The target is a 2'-5' RNA ligase family protein from Actinomyces.

Target sequence: MDLPVPTDRERVIGLTVPVPEPWASQVRSARAAAGDPLAHTAPHVTILPPTLIPADGLPAVTSFLGTTLTGVPAFTVHLAGVESFEPVSPVVYLALTQGARECTDLQARVRSADGPLCGELRFPYHPHVTLAHLPDHRAQDRAARVGRGIEAVFVVEHLHLHELGADGSSTYLRSLPLGVRDAG

Starting minibinder sequence: SSAAHADNLMYYTIVYLHLGAAYFYADKGKTDKAEKQLEKAEAAAEEVSEDDKEEVEKDLDMLRDFMENGNMTDEFQELIDYLSRELKFNLLQ

Computed backbone of the complex, before any changes:
Amino acid sequence: MDLPVPTDRERVIGLTVPVPEPWASQVRSARAAAGDPLAHTAPHVTILPPTLIPADGLPAVTSFLGTTLTGVPAFTVHLAGVESFEPVSPVVYLALTQGARECTDLQARVRSADGPLCGELRFPYHPHVTLAHLPDHRAQDRAARVGRGIEAVFVVEHLHLHELGADGSSTYLRSLPLGVRDAG
Amino acid sequence: SSAAHADNLMYYTIVYLHLGAAYFYADKGKTDKAEKQLEKAEAAAEEVSEDDKEEVEKDLDMLRDFMENGNMTDEFQELIDYLSRELKFNLLQ
Repeated sequence: MDLPVPTDRERVIGLTVPVPEPWASQVRSARAAAGDPLAHTAPHVTILPPTLIPADGLPAVTSFLGTTLTGVPAFTVHLAGVESFEPVSPVVYLALTQGARECTDLQARVRSADGPLCGELRFPYHPHVTLAHLPDHRAQDRAARVGRGIEAVFVVEHLHLHELGADGSSTYLRSLPLGVRDAG
Repeated sequence: SSAAHADNLMYYTIVYLHLGAAYFYADKGKTDKAEKQLEKAEAAAEEVSEDDKEEVEKDLDMLRDFMENGNMTDEFQELIDYLSRELKFNLLQ
């Protein structure tokens, strides 16, 4: 995996939707069935992939995200069905049958031309929850079998902001709430 | 509207996921699979906004030229390199 490499004047951040229990444990079980070395990582849907920011820019970015996200209503995510990014990437994933539009809108807002994260276009963006990321197709099939038994439904009320270290480690920084759910 | 904007971004993204897949299958000589991916890209392209259709059709024309004639222009290579990099980043998390 090719992560952005920060200079000593840069930091790398990301923004994710966490998958709650009991489904987080089910996703980790699928990853374990594949022998994925990242089986223990927190399952999520990525909103902002690893992104370089100025080293002293975290307070401004955090303030921008806080304001931006409170303008977006909390929404439902439904995860069901196993898909693959093969032949483009050796990834098997759990699909969003509901909430993909809202995740797409969130990334677009986070990347607003007026904001501190404006710049690099993040297409193609396809929200998903990874079940296995490795080239062995038999391992992918093992994750897929477990994944086909997973169906999750939850309301997204906050996102997780995290920082990536040069070694690829992920450090949780804070939760950022969304706005009030539409009465609708 | 916000819903129309989000829908456009989704269809726009679907075009390029299938364009990328078509390229990889075609590059490996898997013509039938490449053509199925092209058909899916074309179906999604019908749904993008008028503002994006010209760009999308130009990129699909480059894919078709590659699939039919083996032509890899500098512009098409840049598109493929960009898609490959962005898919790897999006799939890390």

All structures here are predicted, and every binding outcome is computed from them rather than measured.

The first candidate carries Met10Glu in binder helix 1, where methionine rests against the target's Ala100, Arg101 and Thr104. With Met10Glu in place, predicted binding is weaker than for the baseline, the best design so far, which at this point is the starting sequence. The variant cannot be placed reliably on the target. A charged carboxylate probably suits this spot poorly compared with a nonpolar chain, even beside an arginine.

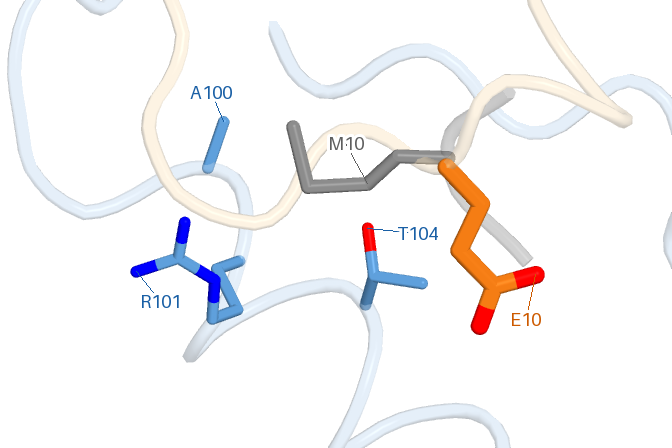
Met10Glu laid onto the earlier design's pose, with the old side chain gray, the new one orange, and target Ala100, Arg101 and Thr104 blue. These views use one predicted model apiece and draw its polar contacts as dashes; only those that persist from model to model count as bonds in the text.

The next candidate pairs Phe24Asn in helix 1 with Gln93Glu at the binder's C-terminus. Phe24 touches target Pro87 and Val88, while Gln93 meets target Thr46 and Pro50 and makes a backbone hydrogen bond to His44. The complex is predicted to hold together less tightly than the baseline. Its geometry is uncertain, and lost nonpolar surface, added charge or both could be responsible.

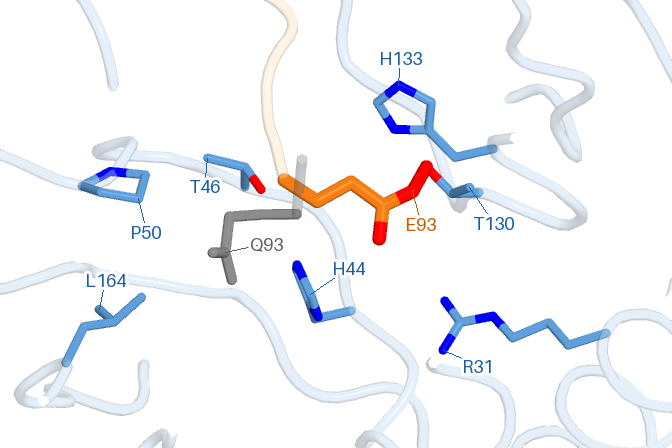
Gln93Glu among target residues including His44, Thr46 and Pro50.

Gln93Phe replaces the same glutamine on its own. This variant's modelled grip is about as tight as before, so the baseline stays. The residue keeps its partners, reaches target Met1 and Leu3, and adds a backbone hydrogen bond to Thr46. A ring appears to fit, but extra contacts need not bring a gain.

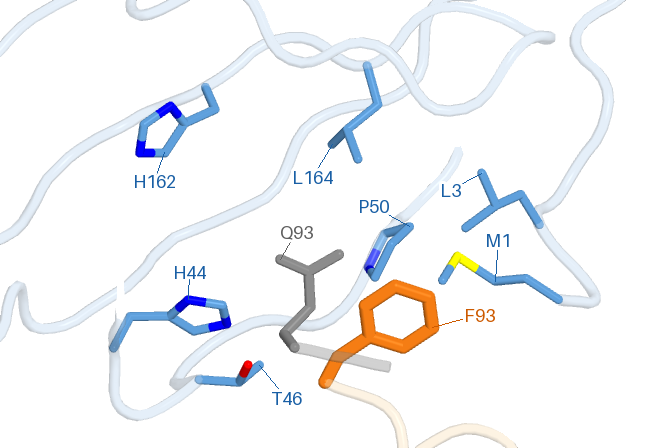
Gln93Phe with target Met1, Leu3, His44, Thr46 and Pro50.

Gly20Leu in helix 1 comes with Leu87Phe in helix 4. Binder Gly20 only grazes target Val88, and binder Leu87 lies against target Val88 and Pro124. With both applied, predicted binding is greatly enhanced, and this becomes the baseline. Leu20 now presses on Val88, Phe87 keeps the leucine's partners, and binder Leu17 leaves target His126 and gains Phe85 and Val88. Fuller hydrophobic packing is the likely reason, though neither replacement can be credited alone.

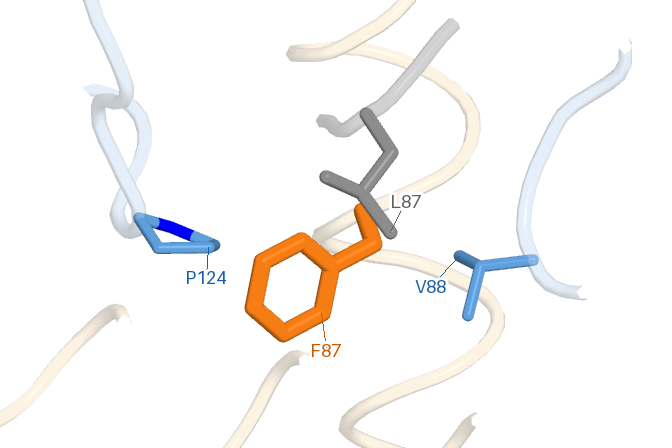
Leu87Phe with target Val88 and Pro124.

Another candidate combines Leu17His in helix 1 with Gln93Ile. Leu17 contacts target Phe85 and Val88, and Gln93 now lies against target Thr46, Pro49 and Pro50. Following these replacements, computed binding is reduced, and both are dropped. His17 loses Val88, while Ile93 loses Pro49 but retains a backbone hydrogen bond to Thr46. Thinner nonpolar packing at either site could explain the decline.

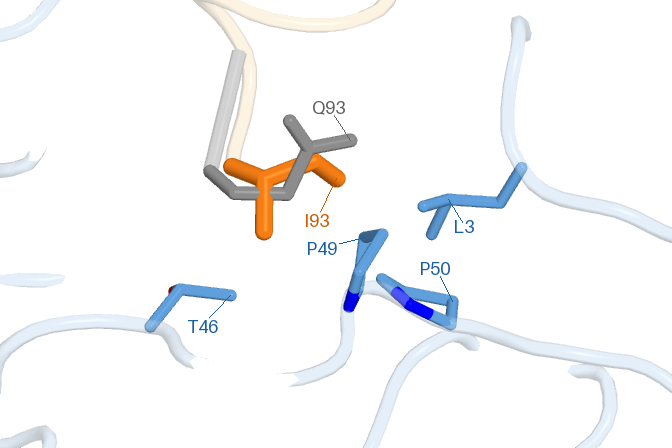
Gln93Ile with target Leu3, Thr46, Pro49 and Pro50.

Glu86Gln removes a charge from helix 4, where the glutamate only brushes target Phe123 and Pro124. Its predicted effect is to leave binding much as it is, and it is not kept. Gln86 settles against both residues, while binder Leu91 loses target Ser89. The charge seems dispensable in this baseline.

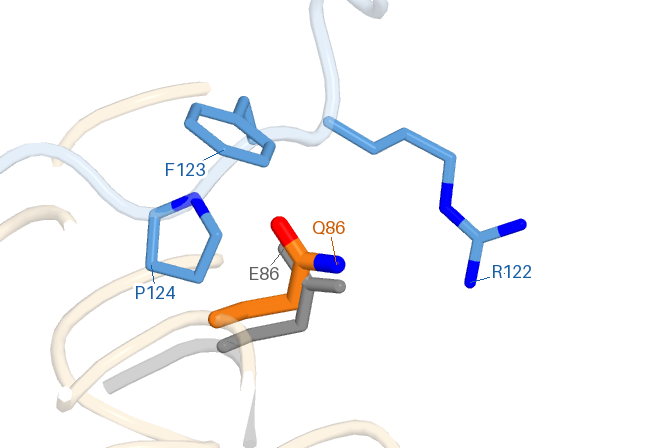
Glu86Gln with target Arg122, Phe123 and Pro124.

Ala3Ser adds a hydroxyl near the start of helix 1, where alanine scarcely reaches target Arg101. With Ala3Ser in place, modelled binding is about the same as for the baseline, which stands. Serine's contact is equally slight, suggesting a peripheral position.

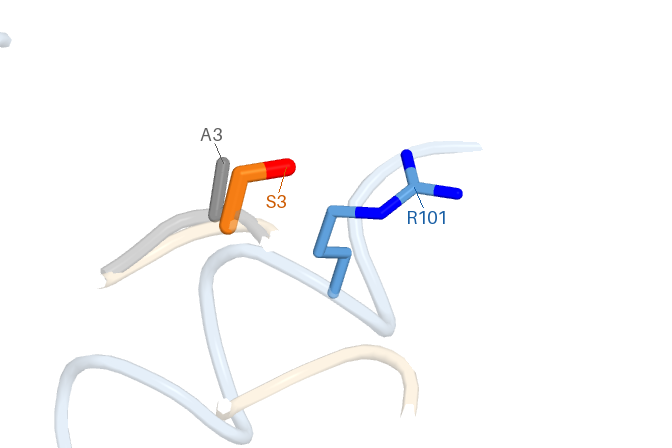
Ala3Ser with target Arg101.

Phe24Ile exchanges the ring lying on target Pro87 and Val88 for a branched aliphatic chain. The complex is predicted to be tighter than the baseline, and the replacement is carried forward. Ile24 has the same partners, so the contacts alone do not explain the gain. A compact side chain may fit this loop better, provided it stays nonpolar, unlike the earlier asparagine.

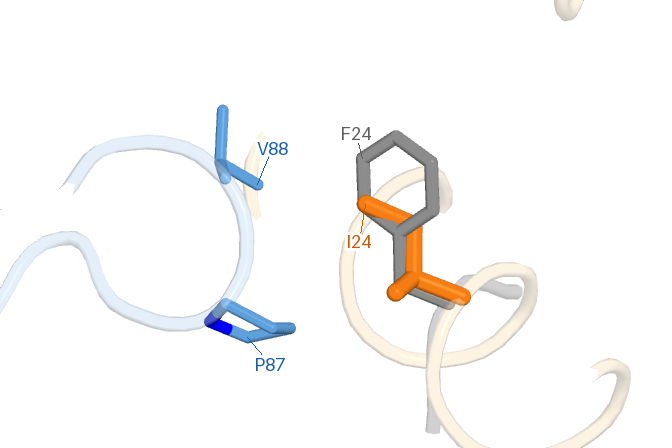
Phe24Ile with target Pro87 and Val88.

Asp7Glu in helix 1 is paired with Lys88Gly in helix 4. Asp7 forms a salt bridge with target Arg101, and binder Lys88 lightly touches target Met1. The variant's predicted grip is looser than before, and it is set aside. Glu7 loses the bridge despite keeping the charge, while Gly88 remains at the fringe of Met1. The longer acid may align poorly, glycine may destabilize the helix, or both.

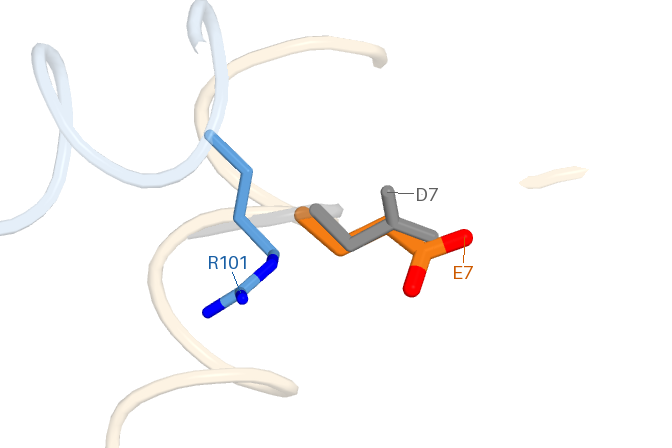
Asp7Glu with target Arg101.

Leu92Gln alters the end of helix 4, where leucine sits against target Met1 and His133. With it applied, binding is expected to be enhanced, and the candidate becomes the baseline. Gln92 keeps His133 and trades the Met1 contact for a hydrogen bond to target Asp2. An amide probably suits this partly polar neighborhood better than a hydrocarbon.

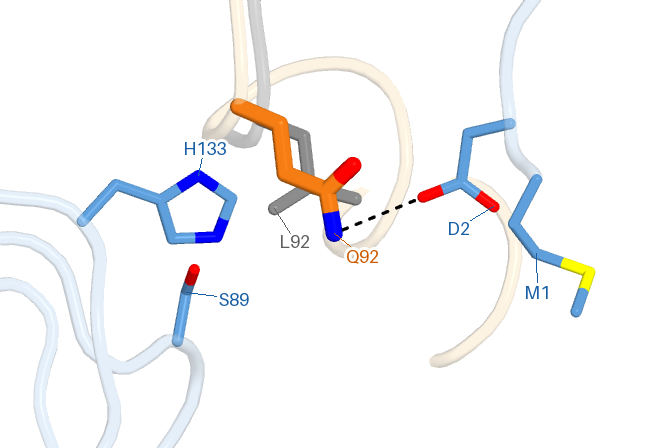
Leu92Gln with target Met1, Asp2, Ser89 and His133.

Leu20Tyr enlarges a helix 1 side chain that covers target Val88. Following this replacement, computed binding is reduced, so leucine stays. Tyr20 still meets Val88, and binder Leu91 now does too, so the contacts offer no clear cause. The rigid ring and its hydroxyl may be harder to accommodate than leucine.

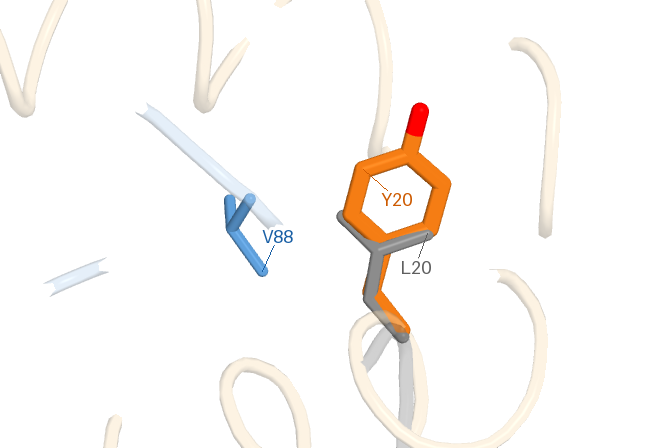
Leu20Tyr with target Val88.

Ala6Tyr puts a ring in helix 1 where a methyl group nestles against target Arg101, Thr104 and Asp105. The predicted effect is to weaken binding, and alanine is retained. Tyr6 hydrogen bonds to Asp105 but loses Arg101, and binder Ser2 loses its own hydrogen bond to Asp105. The bulk plausibly disturbs a close fit between helices.

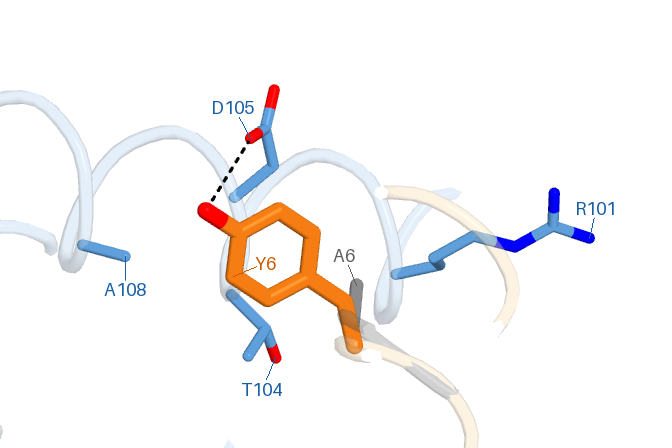
Ala6Tyr with target Arg101, Thr104, Asp105 and Ala108.

Asn90Ile and Leu91Val change neighbors in helix 4. Asn90 skims target Arg122, Pro124 and His128, while Leu91 contacts target Phe85 and Ser89 and makes a backbone hydrogen bond to His128. With both in place, predicted binding roughly matches the baseline, and neither is kept. Ile90 meets target Phe85, Pro124 and His126, and the new valine meets target Phe85, Val91 and His133. Added packing may be offset by losses such as the His128 bond.

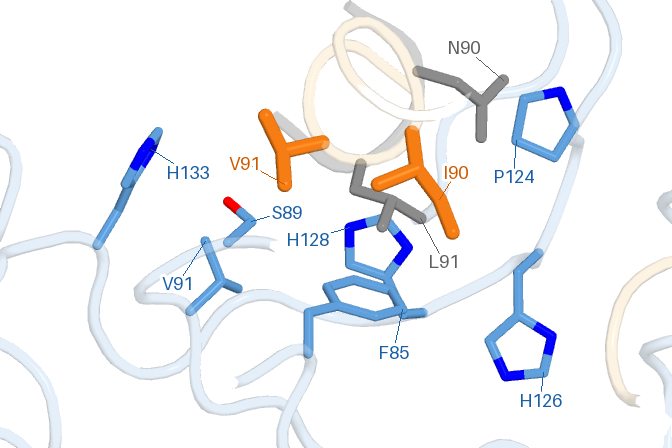
Asn90Ile and Leu91Val with target Phe85, Ser89, Val91, Pro124, His126, His128 and His133.

Ala3Thr revisits the binder alanine at the edge of target Arg101. The modelled complex is about as tight as the baseline, which is retained. Thr3 also hardly reaches Arg101, although contacts shift elsewhere. As with serine, the side chain seems too peripheral to matter.

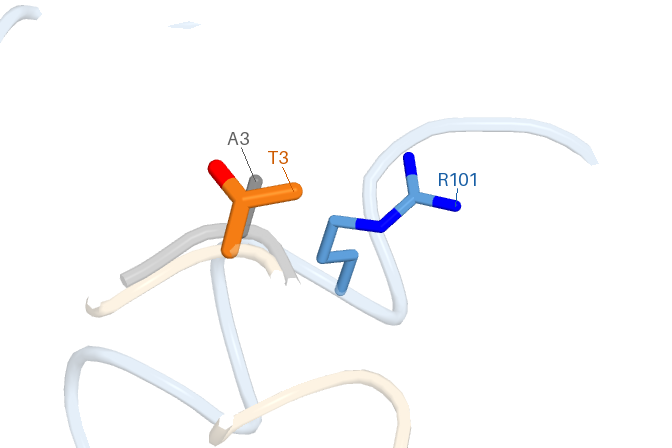
Ala3Thr with target Arg101.

Leu17Phe is combined with Gln93Phe. Leu17 rests on target Phe85 and Val88, while Gln93 touches target Thr46 and Pro50 and makes backbone hydrogen bonds to His44 and Thr46. The variant's predicted grip is tighter than before, and both replacements are kept. Each ring keeps the old partners, Phe93 adds target Met1 and Leu3, and binder Asp52 gains a salt bridge with target Arg122. Gln93Phe alone made little difference earlier, which hints at a role for Phe17, perhaps through aromatic packing. However, the baseline has since changed, so the credit remains with the pair.

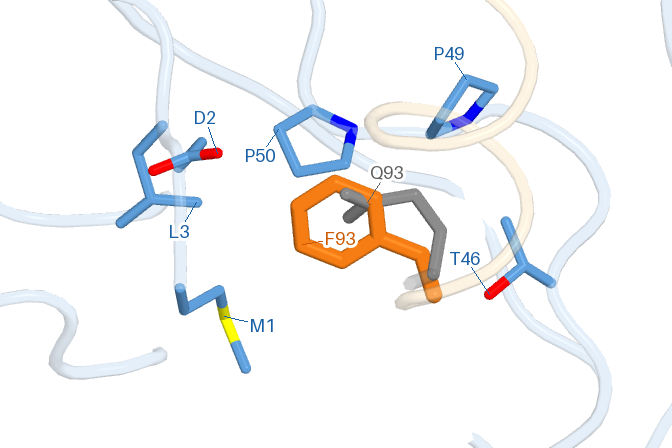
Gln93Phe with target Met1, Asp2, Leu3, Thr46, Pro49 and Pro50.

This candidate is the best overall and is predicted to bind far better than the start. It carries Leu17Phe, Gly20Leu, Phe24Ile, Leu87Phe, Leu92Gln and Gln93Phe.

Final sequence: SSAAHADNLMYYTIVYFHLLAAYIYADKGKTDKAEKQLEKAEAAAEEVSEDDKEEVEKDLDMLRDFMENGNMTDEFQELIDYLSREFKFNLQF

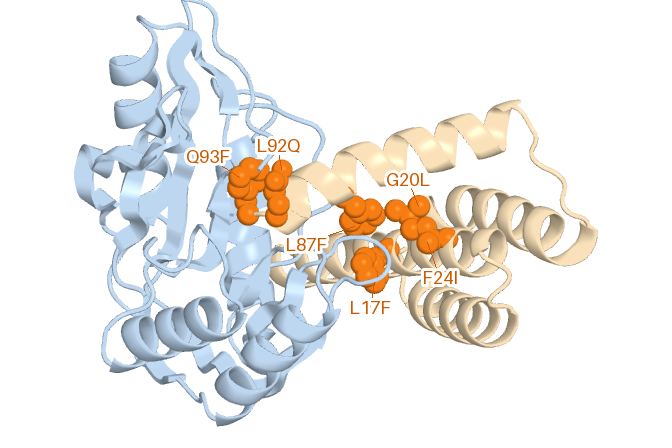
The whole final complex, with the target pale blue, the binder pale orange, and side chains that differ from the start as orange spheres.

The predictions favor a binder that covers target Phe85, Pro87 and Val88 with nonpolar side chains of suitable shape: phenylalanine at binder positions 17 and 87, leucine at 20 and isoleucine at 24. Against the target helix bearing Arg101, they favor a small residue at binder position 6, a nonpolar one at 10 and, less certainly, a salt-bridging aspartate at 7. In the best model, binder Tyr12, Tyr16 and Tyr82 flank target Phe123, and binder Asp52 and Glu55 pair with target Arg122, although no candidate tests these positions. At the binder's C-terminus, the preferred arrangement is a hydrogen-bonding glutamine at 92 and a phenylalanine at 93 whose backbone bonds to target His44 and Thr46.

The predictions argue against tyrosine at binder positions 6 and 20 and glutamate at 10. Paired replacements also suggest caution with polar residues at 17 and 24, glycine at 88, and glutamate or isoleucine at 93.